# Changing an antibody against an actinomycete carrier domain

A protein surface that mixes charge and grease asks two things of an antibody. Charged groups need partners to make up for the water they lose on binding, while nonpolar groups need a close-fitting cover. This site, on a carrier domain-containing protein from Actinomycetes, posed both problems, with arginines, aspartates and aromatic rings spread across helices and loops.

The target sequence: MTIGEAEQVTVEPTGDTVREWLRERVATHTGREPSGIADDVPLHRYGFDSLYAVTLCLEVEERFALPIEPTSVWDHPTVTRLTAFIEGQLAGA

The starting antibody variable domains: VH: QVQLQESGAEVMKPGASVKISCKATGYHFTIDVFEWVKQRPGHGLEWIGEIIIKYRILYYNEKFKGKATFTADTSSNTAYMQLSSLTSEDSAVYYCARTNNGDAYWGQGTTLTVSS VL: DIELTQSPATLSVTPGDSVSLSCRASQSVGKLLHWYQQKSHESPRLLIKYASELESGIPSRFSGSGSGTDFTLSINSVETEDFGMYFCQQLFSIHITFGGGTKLEIK

A model of the two together, with the target as the first chain:
């Protein structure tokens, strides 16, 4: 029969946590303060390029244990949309 | 140095279609974002839209949906804009522009004249 | 769409004068506003990026200020080569818009 199971509590990232982290990473990569990043502006408007997109994907994988492709950044080209994408991927685990 | 070379001036009749090209040379951008802008004589600048060539992502100004169609040839770093169902309102100078790290580089402009 | 209103429409000055050109946005664009110069028969030239950052190769007599909805391009001691059109551009929304322009002309 079943062995007694310990209940594990996992803390899922919230949208605000992912959003704030992404804003900070975009600001760092573009040499700006986080307050200079608007969440609904396409990232290329800040000079965010494909090198930064690759680096960001590696940071997402490290931070959230979630491998994503650089094309995901351009398919979801704002902090708001990329946050929703990451949250959706984490929830679908 | 980055240079954007647009195709030459066009004279067209109403109802026709035209395809304007924009070739980038000098440096291979890490993100190939091309902007398209319309300027009528005595008027300001009007954004038509942009294409991110590497990922084939398109953004159109809603005003130009159905009028403008963007394509690109990644092997030649060339962006294209087709304008359809031409009217006299389409007579303008059309610029392509490319952005990199906040900087902007502009083509020389393509003059389109639509006359009946 | 975010509307950009530039004023004045025309500004007549003598070389050596200092001037300010205004751009007002219909809603906040943060600092995502660029200033362009366009001389007759030329393509636009970027002067100021992100409200206040002077583009490389642009003379230091040009400066930009503002954030949110109210922006100013300043030219300290206008030179003869500065006459032409000036446009603001916002990049805050997916749909980029430009101001109607200010013509800087010799008095």
């Amino acid at each position: 029969m079943t062995i007694g199971e310990a209940e594990q509590v996992t803390v899922e990232p919230t949208g605000d946590t992912v959003r704030e982290w992404l804003r900070e990473r975009v600001a760092t990569h573009t040499g700006r303060e986080p307050s200079g990043i608007a969440d609904d502006v396409p990232l290329h408007r800040y000079g965010f390029d494909s090198l930064y997109a690759v680096t960001l994907c590696l940071e997402v994988e490290e931070r959230f244990a979630l491998p994503i492709e650089p094309t995901s950044v351009w398919d979801h080209p704002t902090v708001t949309r990329l946050t929703a994408f990451i949250e959706g991927q984490l929830a679908g685990a | 140095q980055v240079q954007l070379q647009e195709s030459g001036a066009e004279v067209m009749k109403p109802g026709a279609s035209v395809k304007i090209s924009c070739k980038a040379t000098g440096y291979h951008f890490t993100i190939d974002v091309f902007e398209w802008v319309k300027q009528r004589p005595g008027h300001g600048l009007e954004w038509i839209g942009e294409i991110i060539i590497k990922y084939r992502i398109l953004y159109y100004n809603e005003k130009f949906k159905g009028k403008a169609t963007f394509t690109a040839d990644t092997s030649s770093n060339t962006a294209y804009m087709q304008l359809s169902s031409l009217t006299s309102e389409d007579s303008a100078v059309y610029y392509c522009a490319r952005t990199n790290n906040g900087d902007a580089y502009w083509g020389q402009g393509t003059t389109l004249t639509v006359s009946s | 769409d975010i509307e950009l209103t530039q004023s004045p429409a025309t500004l007549s000055v003598t070389p050596g004068d200092s001037v300010s050109l205004s751009c007002r946005a219909s809603q906040s664009v943060g600092k995502l506003l660029h200033w362009y110069q366009q001389k007759s028969h030329e393509s636009p030239r970027l002067l100021i990026k992100y409200a206040s950052e002077l583009e490389s190769g642009i003379p230091s007599r040009f400066s930009g200020s503002g954030s949110g909805t109210d922006f100013t391009l300043s030219i300290n001691s206008v030179e003869t080569e500065d006459f032409g059109m000036y446009f603001c551009q916002q990049l805050f929304s997916i749909h980029i818009t430009f101001g109607g322009g200010t013509k800087l002309e010799i008095k």

Every structure and effect on binding here came from computational prediction, and none was measured. Numbering runs sequentially along each chain, not by an antibody scheme. Antibody residues are marked heavy or light, and unmarked contact partners belong to the target.

At the start, the heavy chain met the target's H44, D49, S50 and W74, while the light chain lay against V41 and Y46. The target's R45 sat between heavy E50 and the light chain's third binding loop, CDR-L3.

Design 1. As a variant of the starting antibody, heavy I31F with heavy N100H and light K31D was a stronger predicted binder. In CDR-H1, heavy F31 kept the isoleucine's contacts with D49 and W74 and added S50, while heavy H100 only grazed D49. Light D31 formed a salt bridge with R32, where the like-charged lysine had found no steady partner. Heavy Y55 lost its hydrogen bond to W74, and light Y50 its contact with R32. The broader ring and the charge reversal may both have helped, and all three changes were carried forward.

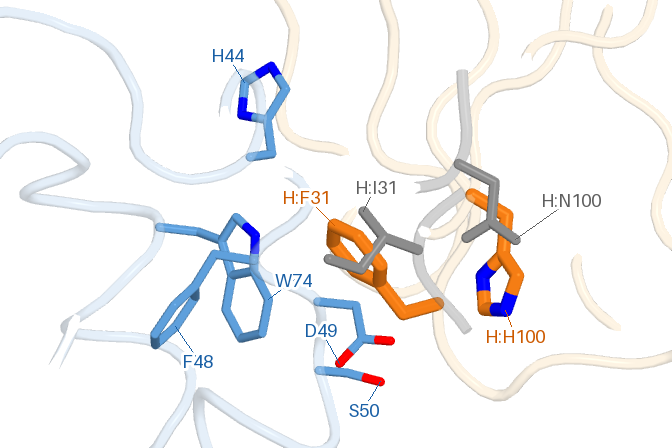
Heavy I31F and N100H near the target's D49, S50 and W74, with old side chains gray, new ones orange and target residues blue. Here and below, any dashes link polar atoms that lie close in one sampled model; some don't hold up in repeat predictions, and the text doesn't count them.

Design 2. I'd call heavy E50A with light Y50E and F92E a big loser for predicted binding. The model could not place the antibody with confidence. Heavy E50 had hydrogen-bonded to H44 and paired with R45, which alanine cannot do. The light-chain rings had covered Y46, A38 and V41, surfaces probably ill suited to glutamate.

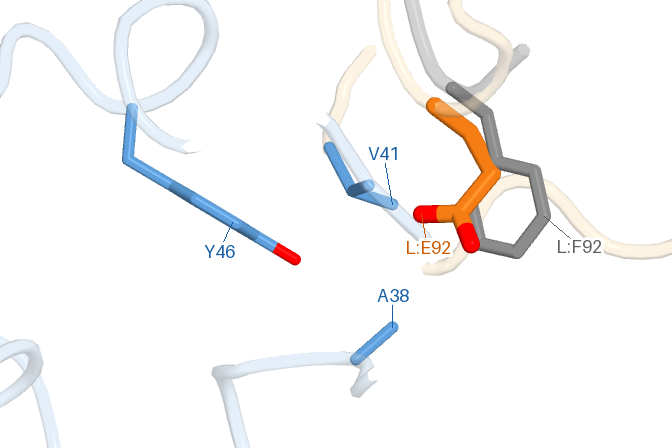
Light F92E, overlaid on the earlier pose, near the target's A38, V41 and Y46.

Design 3. With light D31T, F92L and I96V in this binder, predicted binding went down. Light T31 gave up the R32 salt bridge, light L92 held V41 but not A38, and light V96 scarcely reached R45. Each change thinned a contact, so the cost may have been shared.

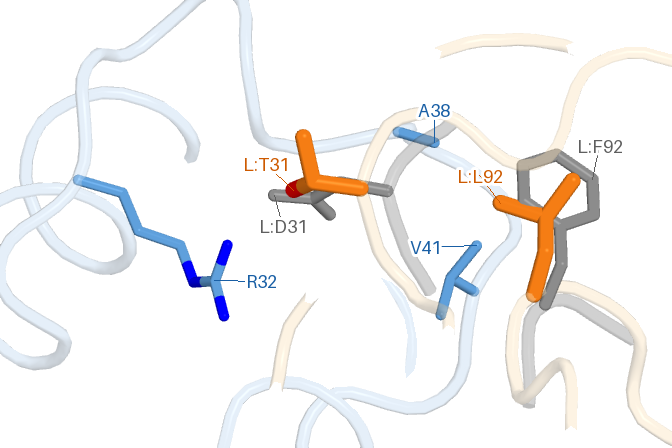
Light F92L and D31T beside the target's R32, A38 and V41.

Design 4. Once heavy Y59R, heavy N101W and light I94L were made, the modelled interaction was badly undermined, with no reliable placement. Heavy Y59 had rested on H44, light I94 had touched P42, and heavy N101 had skimmed G47 and D49. A new positive charge near H44 or a bulky, rigid tryptophan in CDR-H3 could have been responsible.

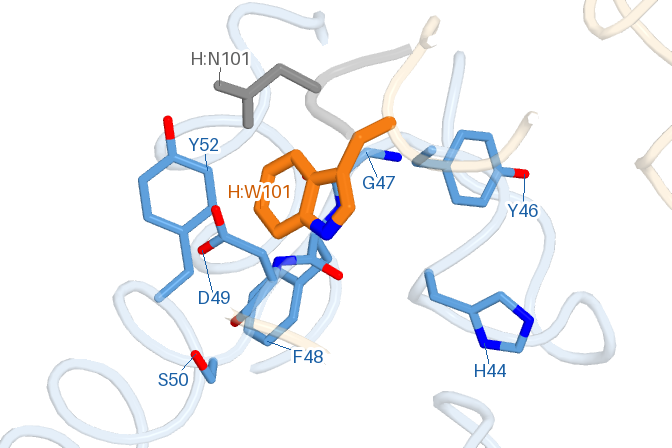
Heavy N101W, overlaid on the earlier pose, near the target's G47, D49 and Y52.

Design 5. So here's the deal with light L32R: it was predicted to bind far worse, and no convincing complex emerged. This CDR-L1 leucine had nestled against V41 and Y46. Arginine probably failed by bringing charge to that nonpolar patch, close to the target's own R32 and R45.

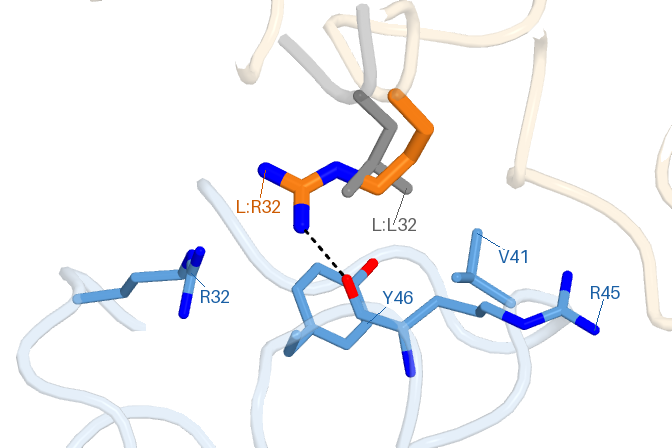
Light L32R among the target's R32, V41, R45 and Y46.

Design 6. Checked in silico, heavy F31N with heavy I57E and light D31R looked like a major downgrade. The binding arrangement became uncertain. Both heavy-chain changes put polar groups where nonpolar ones had touched W74, and light R31 replaced the partner of R32 with a charge likely to repel it.

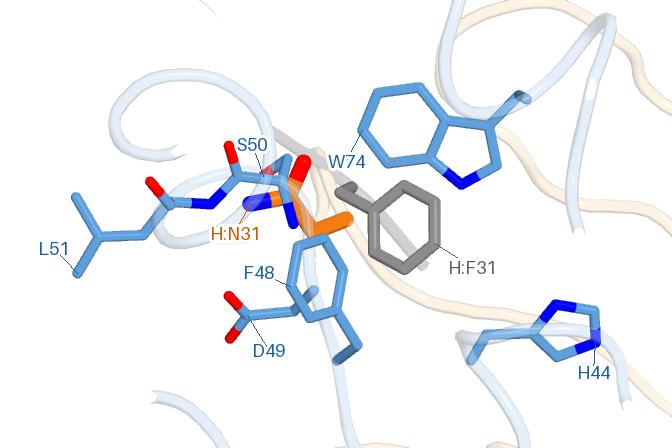
Heavy F31N, overlaid on the earlier pose, near the target's D49, S50 and W74.

Design 7. As a variant of the best design so far, heavy F31R with heavy Y55I and light L32D was a far weaker predicted binder. No dependable pose was found. Both rings flanking W74 were gone, and light position 32 again carried a charge. Together with design 5, this suggested that the V41 and Y46 patch disliked either sign, though the accompanying changes clouded the evidence.

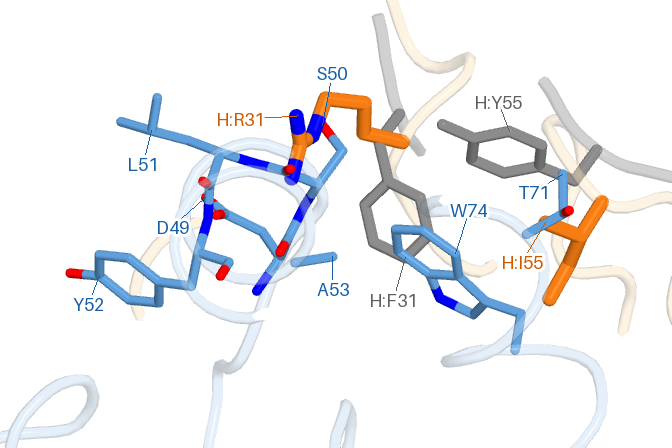
Heavy F31R and Y55I, overlaid on the earlier pose, near the target's D49, T71 and W74.

Design 8. I'd call heavy Y55R neutral for predicted binding. The CDR-H2 tyrosine had touched T71 and W74, whereas arginine kept W74 and formed a salt bridge with D75. The antibody shifted, moving heavy I57 from W74 to P77. Gains and losses apparently cancelled, and the tyrosine was retained.

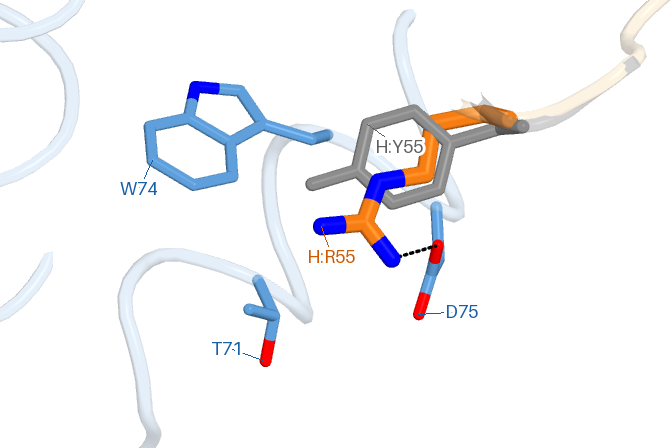
Heavy Y55R with the target's T71, W74 and D75, the old binder overlaid on the new pose.

Design 9. With heavy I52Y, heavy H100T and light Y50T, predicted binding went down sharply. The pose slid, with heavy Y52 meeting P42 and H44 where isoleucine had met W74, and heavy T100 touching R45. Light T50 lost the tyrosine's hold on Y46 and its hydrogen bonds to the R45 and G47 backbone, probably for lack of reach. Heavy E50 also lost its hydrogen bond to H44.

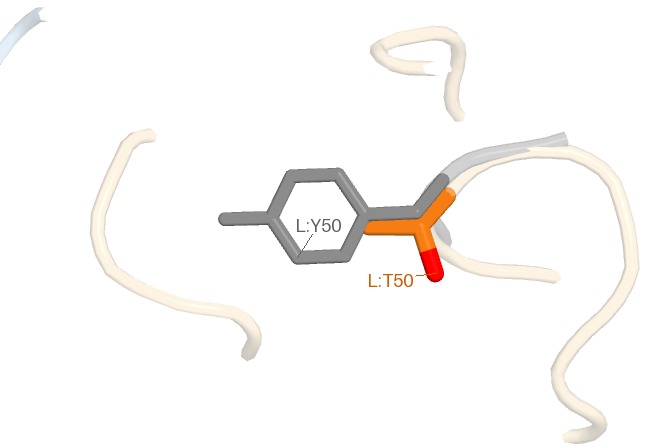
Light Y50T, the old binder overlaid on the new pose, with no target residue close enough to draw.

Design 10. Once heavy E50Y, light Y50S and light S93R were made, the computed interaction was severely undermined. The antibody sat differently altogether. Heavy Y50 lay against the target's L51 instead of engaging H44 and R45, light S50 just brushed G47, and light R93 moved its backbone hydrogen bond from R45 to S50. The grip on R45 seemed to have come apart.

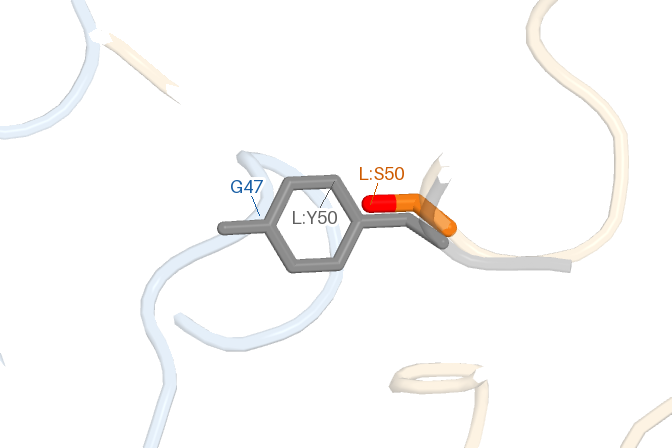
Light Y50S near the target's G47, the old binder overlaid on the new pose.

Design 11. Here's the deal with heavy E50D plus light D31G and L91Y: they were predicted to bind much worse, leaving the pose unresolved. Aspartate kept the charge at heavy position 50 but may have been too short to span H44 and R45. Glycine could not pair with R32, and tyrosine may have crowded R45, which light L91 had cradled.

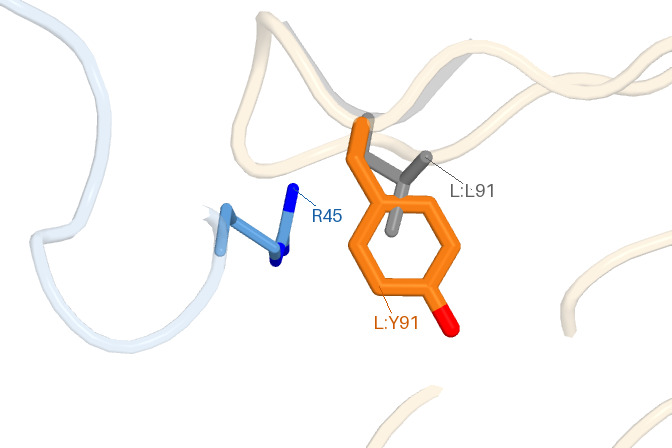
Light L91Y, overlaid on the earlier pose, beside the target's R45.

Design 12. Checked in silico, light I94D looked like a binder upgrade. This CDR-L3 position lost its contact with P42 but kept its backbone hydrogen bond to R45. Elsewhere, heavy H100 settled against D49 and light Y50 regained R32. Negative charge near R45 may have helped, but no new salt bridge appeared, so the contacts did not fully explain the gain. This became the best design so far.

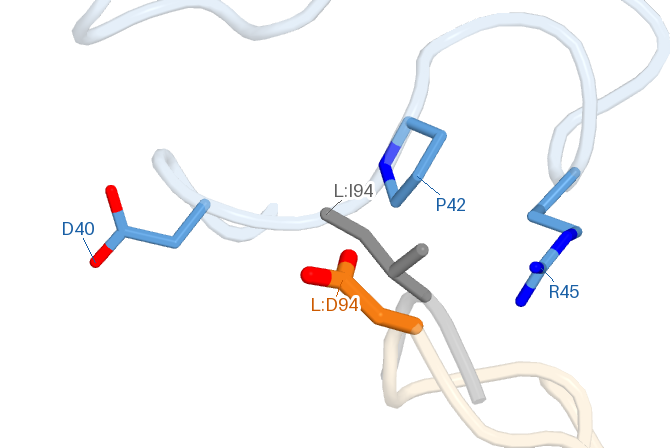
Light I94D near the target's D40, P42 and R45.

Design 13. As a variant of that design, heavy Y59D was a far weaker predicted binder. The CDR-H2 tyrosine had covered P42 and H44, while the aspartate made only glancing contact with R45 in a different pose. An acid had just helped at light position 94, but this spot appeared to need the ring's broad face.

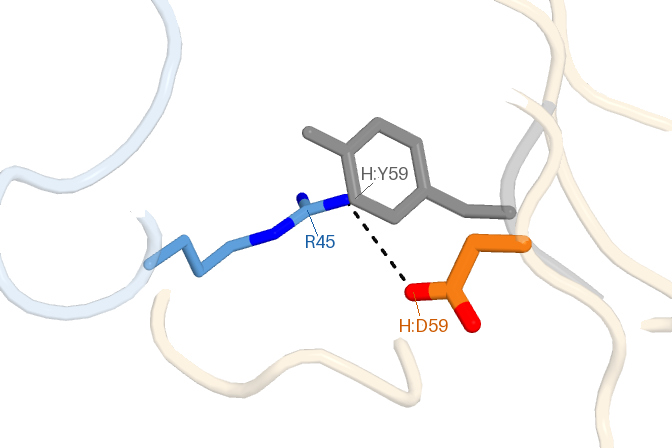
Heavy Y59D near the target's R45, the old binder overlaid on the new pose.

Design 14. I'd call heavy I57L with heavy N101R and light F92Y neutral for predicted binding. Heavy L57 still touched W74, and light Y92 still covered A38 and V41. Heavy R101 reached Y52 and formed a salt bridge with D49, where asparagine had merely skimmed G47. However, heavy T30 lost its backbone hydrogen bond to S50 and heavy H100 left D49, perhaps offsetting the gain. The set was not kept.

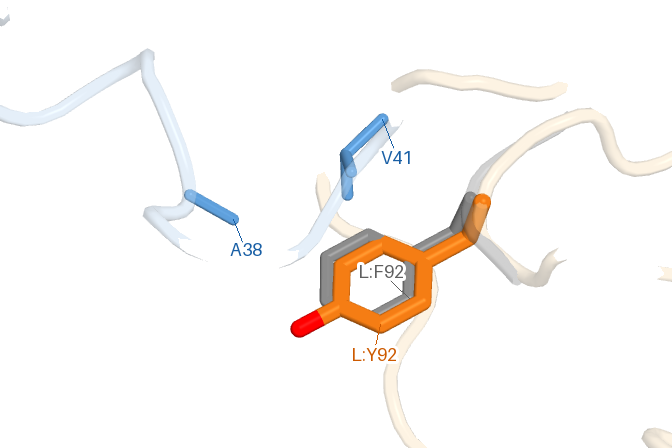
Light F92Y beside the target's A38 and V41.

Design 15. With light F92N alone, predicted binding went down. Phenylalanine had spanned A38 and V41, but the small, polar asparagine hardly met V41. Heavy T30 and H100 also lost their contacts with S50 and D49. As design 3 had hinted, this patch seemed to prefer a full aromatic ring.

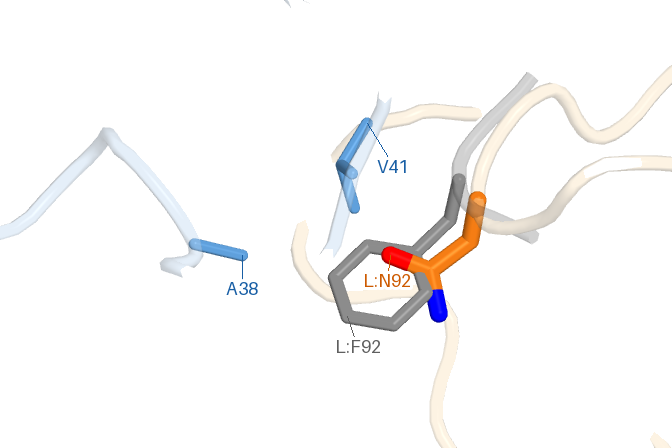
Light F92N beside the target's A38 and V41.

Design 16. Once light D31F, L91R and D94Y were made, the modelled interaction was undermined. Light F31 traded the R32 salt bridge for contact with R32, G36 and Y46, and light E53 paired with R32 instead. Light R91 and Y94 kept their backbone hydrogen bonds to R45, but positive charge now sat beside that arginine, probably repelling it. Heavy F31 also lost H44 and D49.

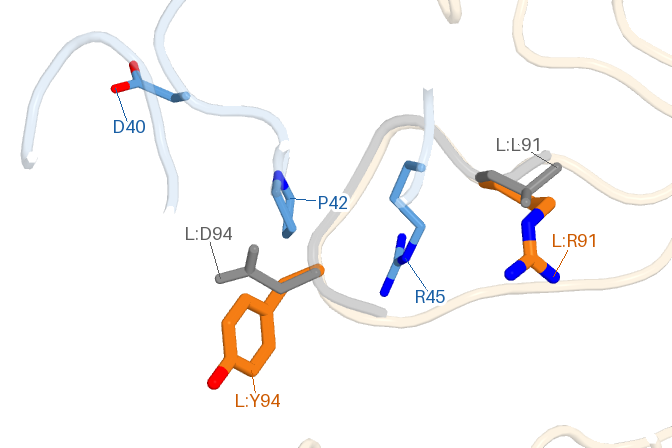
Light L91R and D94Y near the target's D40, P42 and R45.

Design 17. Here's the deal with heavy T30S, heavy Y59S and light I96L: they were predicted to bind far worse. Light L96 still touched R45, but neither serine held a steady contact, and heavy I52 came away from H44. Given design 13, uncovering P42 and H44 at heavy position 59 was the likeliest cause.

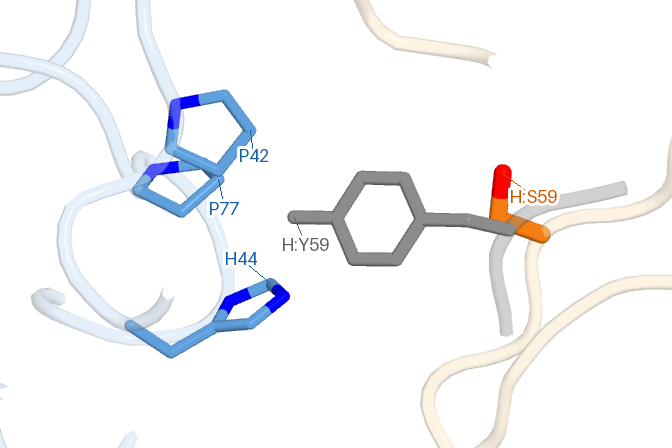
Heavy Y59S near the target's P42, H44 and P77.

Design 18. Checked in silico, heavy I57L with heavy N101R and light E55F looked like a binder upgrade, and the set was kept. Heavy L57 touched P77 in place of W74. Heavy R101 lay against G47 and Y52 and paired with D49, to which heavy H100 now hydrogen-bonded. Light position 55 had no steady target contact before or after. Design 14 shared both heavy-chain changes without improving, so the salt bridge alone could not take the credit. Keeping light F92, or an indirect effect of light F55, may have mattered.

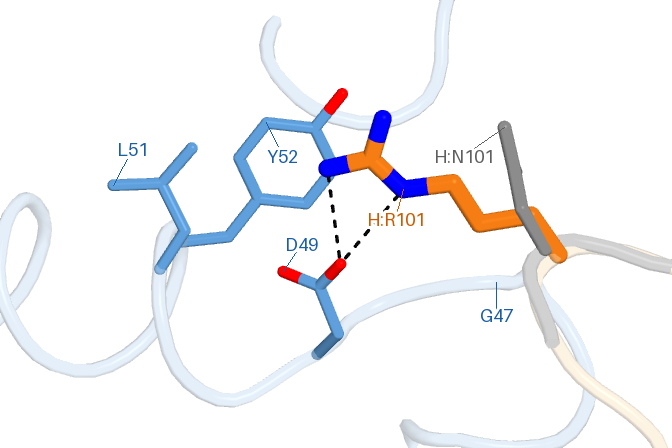
Heavy N101R among the target's G47, D49, L51 and Y52.

Design 18 was the best overall, with a confidently modelled interface and far better predicted binding than the start. It carried heavy I31F, I57L, N100H and N101R, plus light K31D, E55F and I94D.

Its sequences: VH: QVQLQESGAEVMKPGASVKISCKATGYHFTFDVFEWVKQRPGHGLEWIGEIIIKYRLLYYNEKFKGKATFTADTSSNTAYMQLSSLTSEDSAVYYCARTHRGDAYWGQGTTLTVSS VL: DIELTQSPATLSVTPGDSVSLSCRASQSVGDLLHWYQQKSHESPRLLIKYASELFSGIPSRFSGSGSGTDFTLSINSVETEDFGMYFCQQLFSDHITFGGGTKLEIK

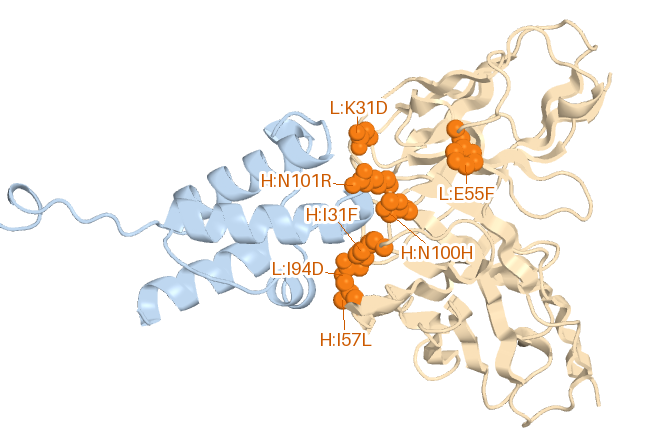
The final complex, with the target pale blue, the binder pale orange and side chains that differ from the start as orange spheres.

For this target, the predictions favored enclosing R45 and its neighbor H44. Heavy E50 engaged both, light L91, S93 and D94 offered backbone hydrogen bonds to R45, and light I96 lay against it. Aspartate outperformed isoleucine at light position 94.

Around that center, they favored aromatic and nonpolar cover: heavy Y59 over P42 and H44, light L32 on V41 and Y46, light F92 across A38 and V41, and heavy F31 reaching W74. Light Y50 supplied both a ring for Y46 and hydrogen bonds to the target's backbone. Farther out, the best design matched charges, with light D31 facing R32 and heavy R101 facing D49, while heavy position 55 accepted tyrosine or arginine.

The clearest things to avoid, each predicted from a single change, were arginine at light position 32, aspartate at heavy position 59 and asparagine at light position 92. Replacing heavy E50 or light Y50, or adding positive charge beside the target's arginines, also fared poorly, though only in combination with other changes.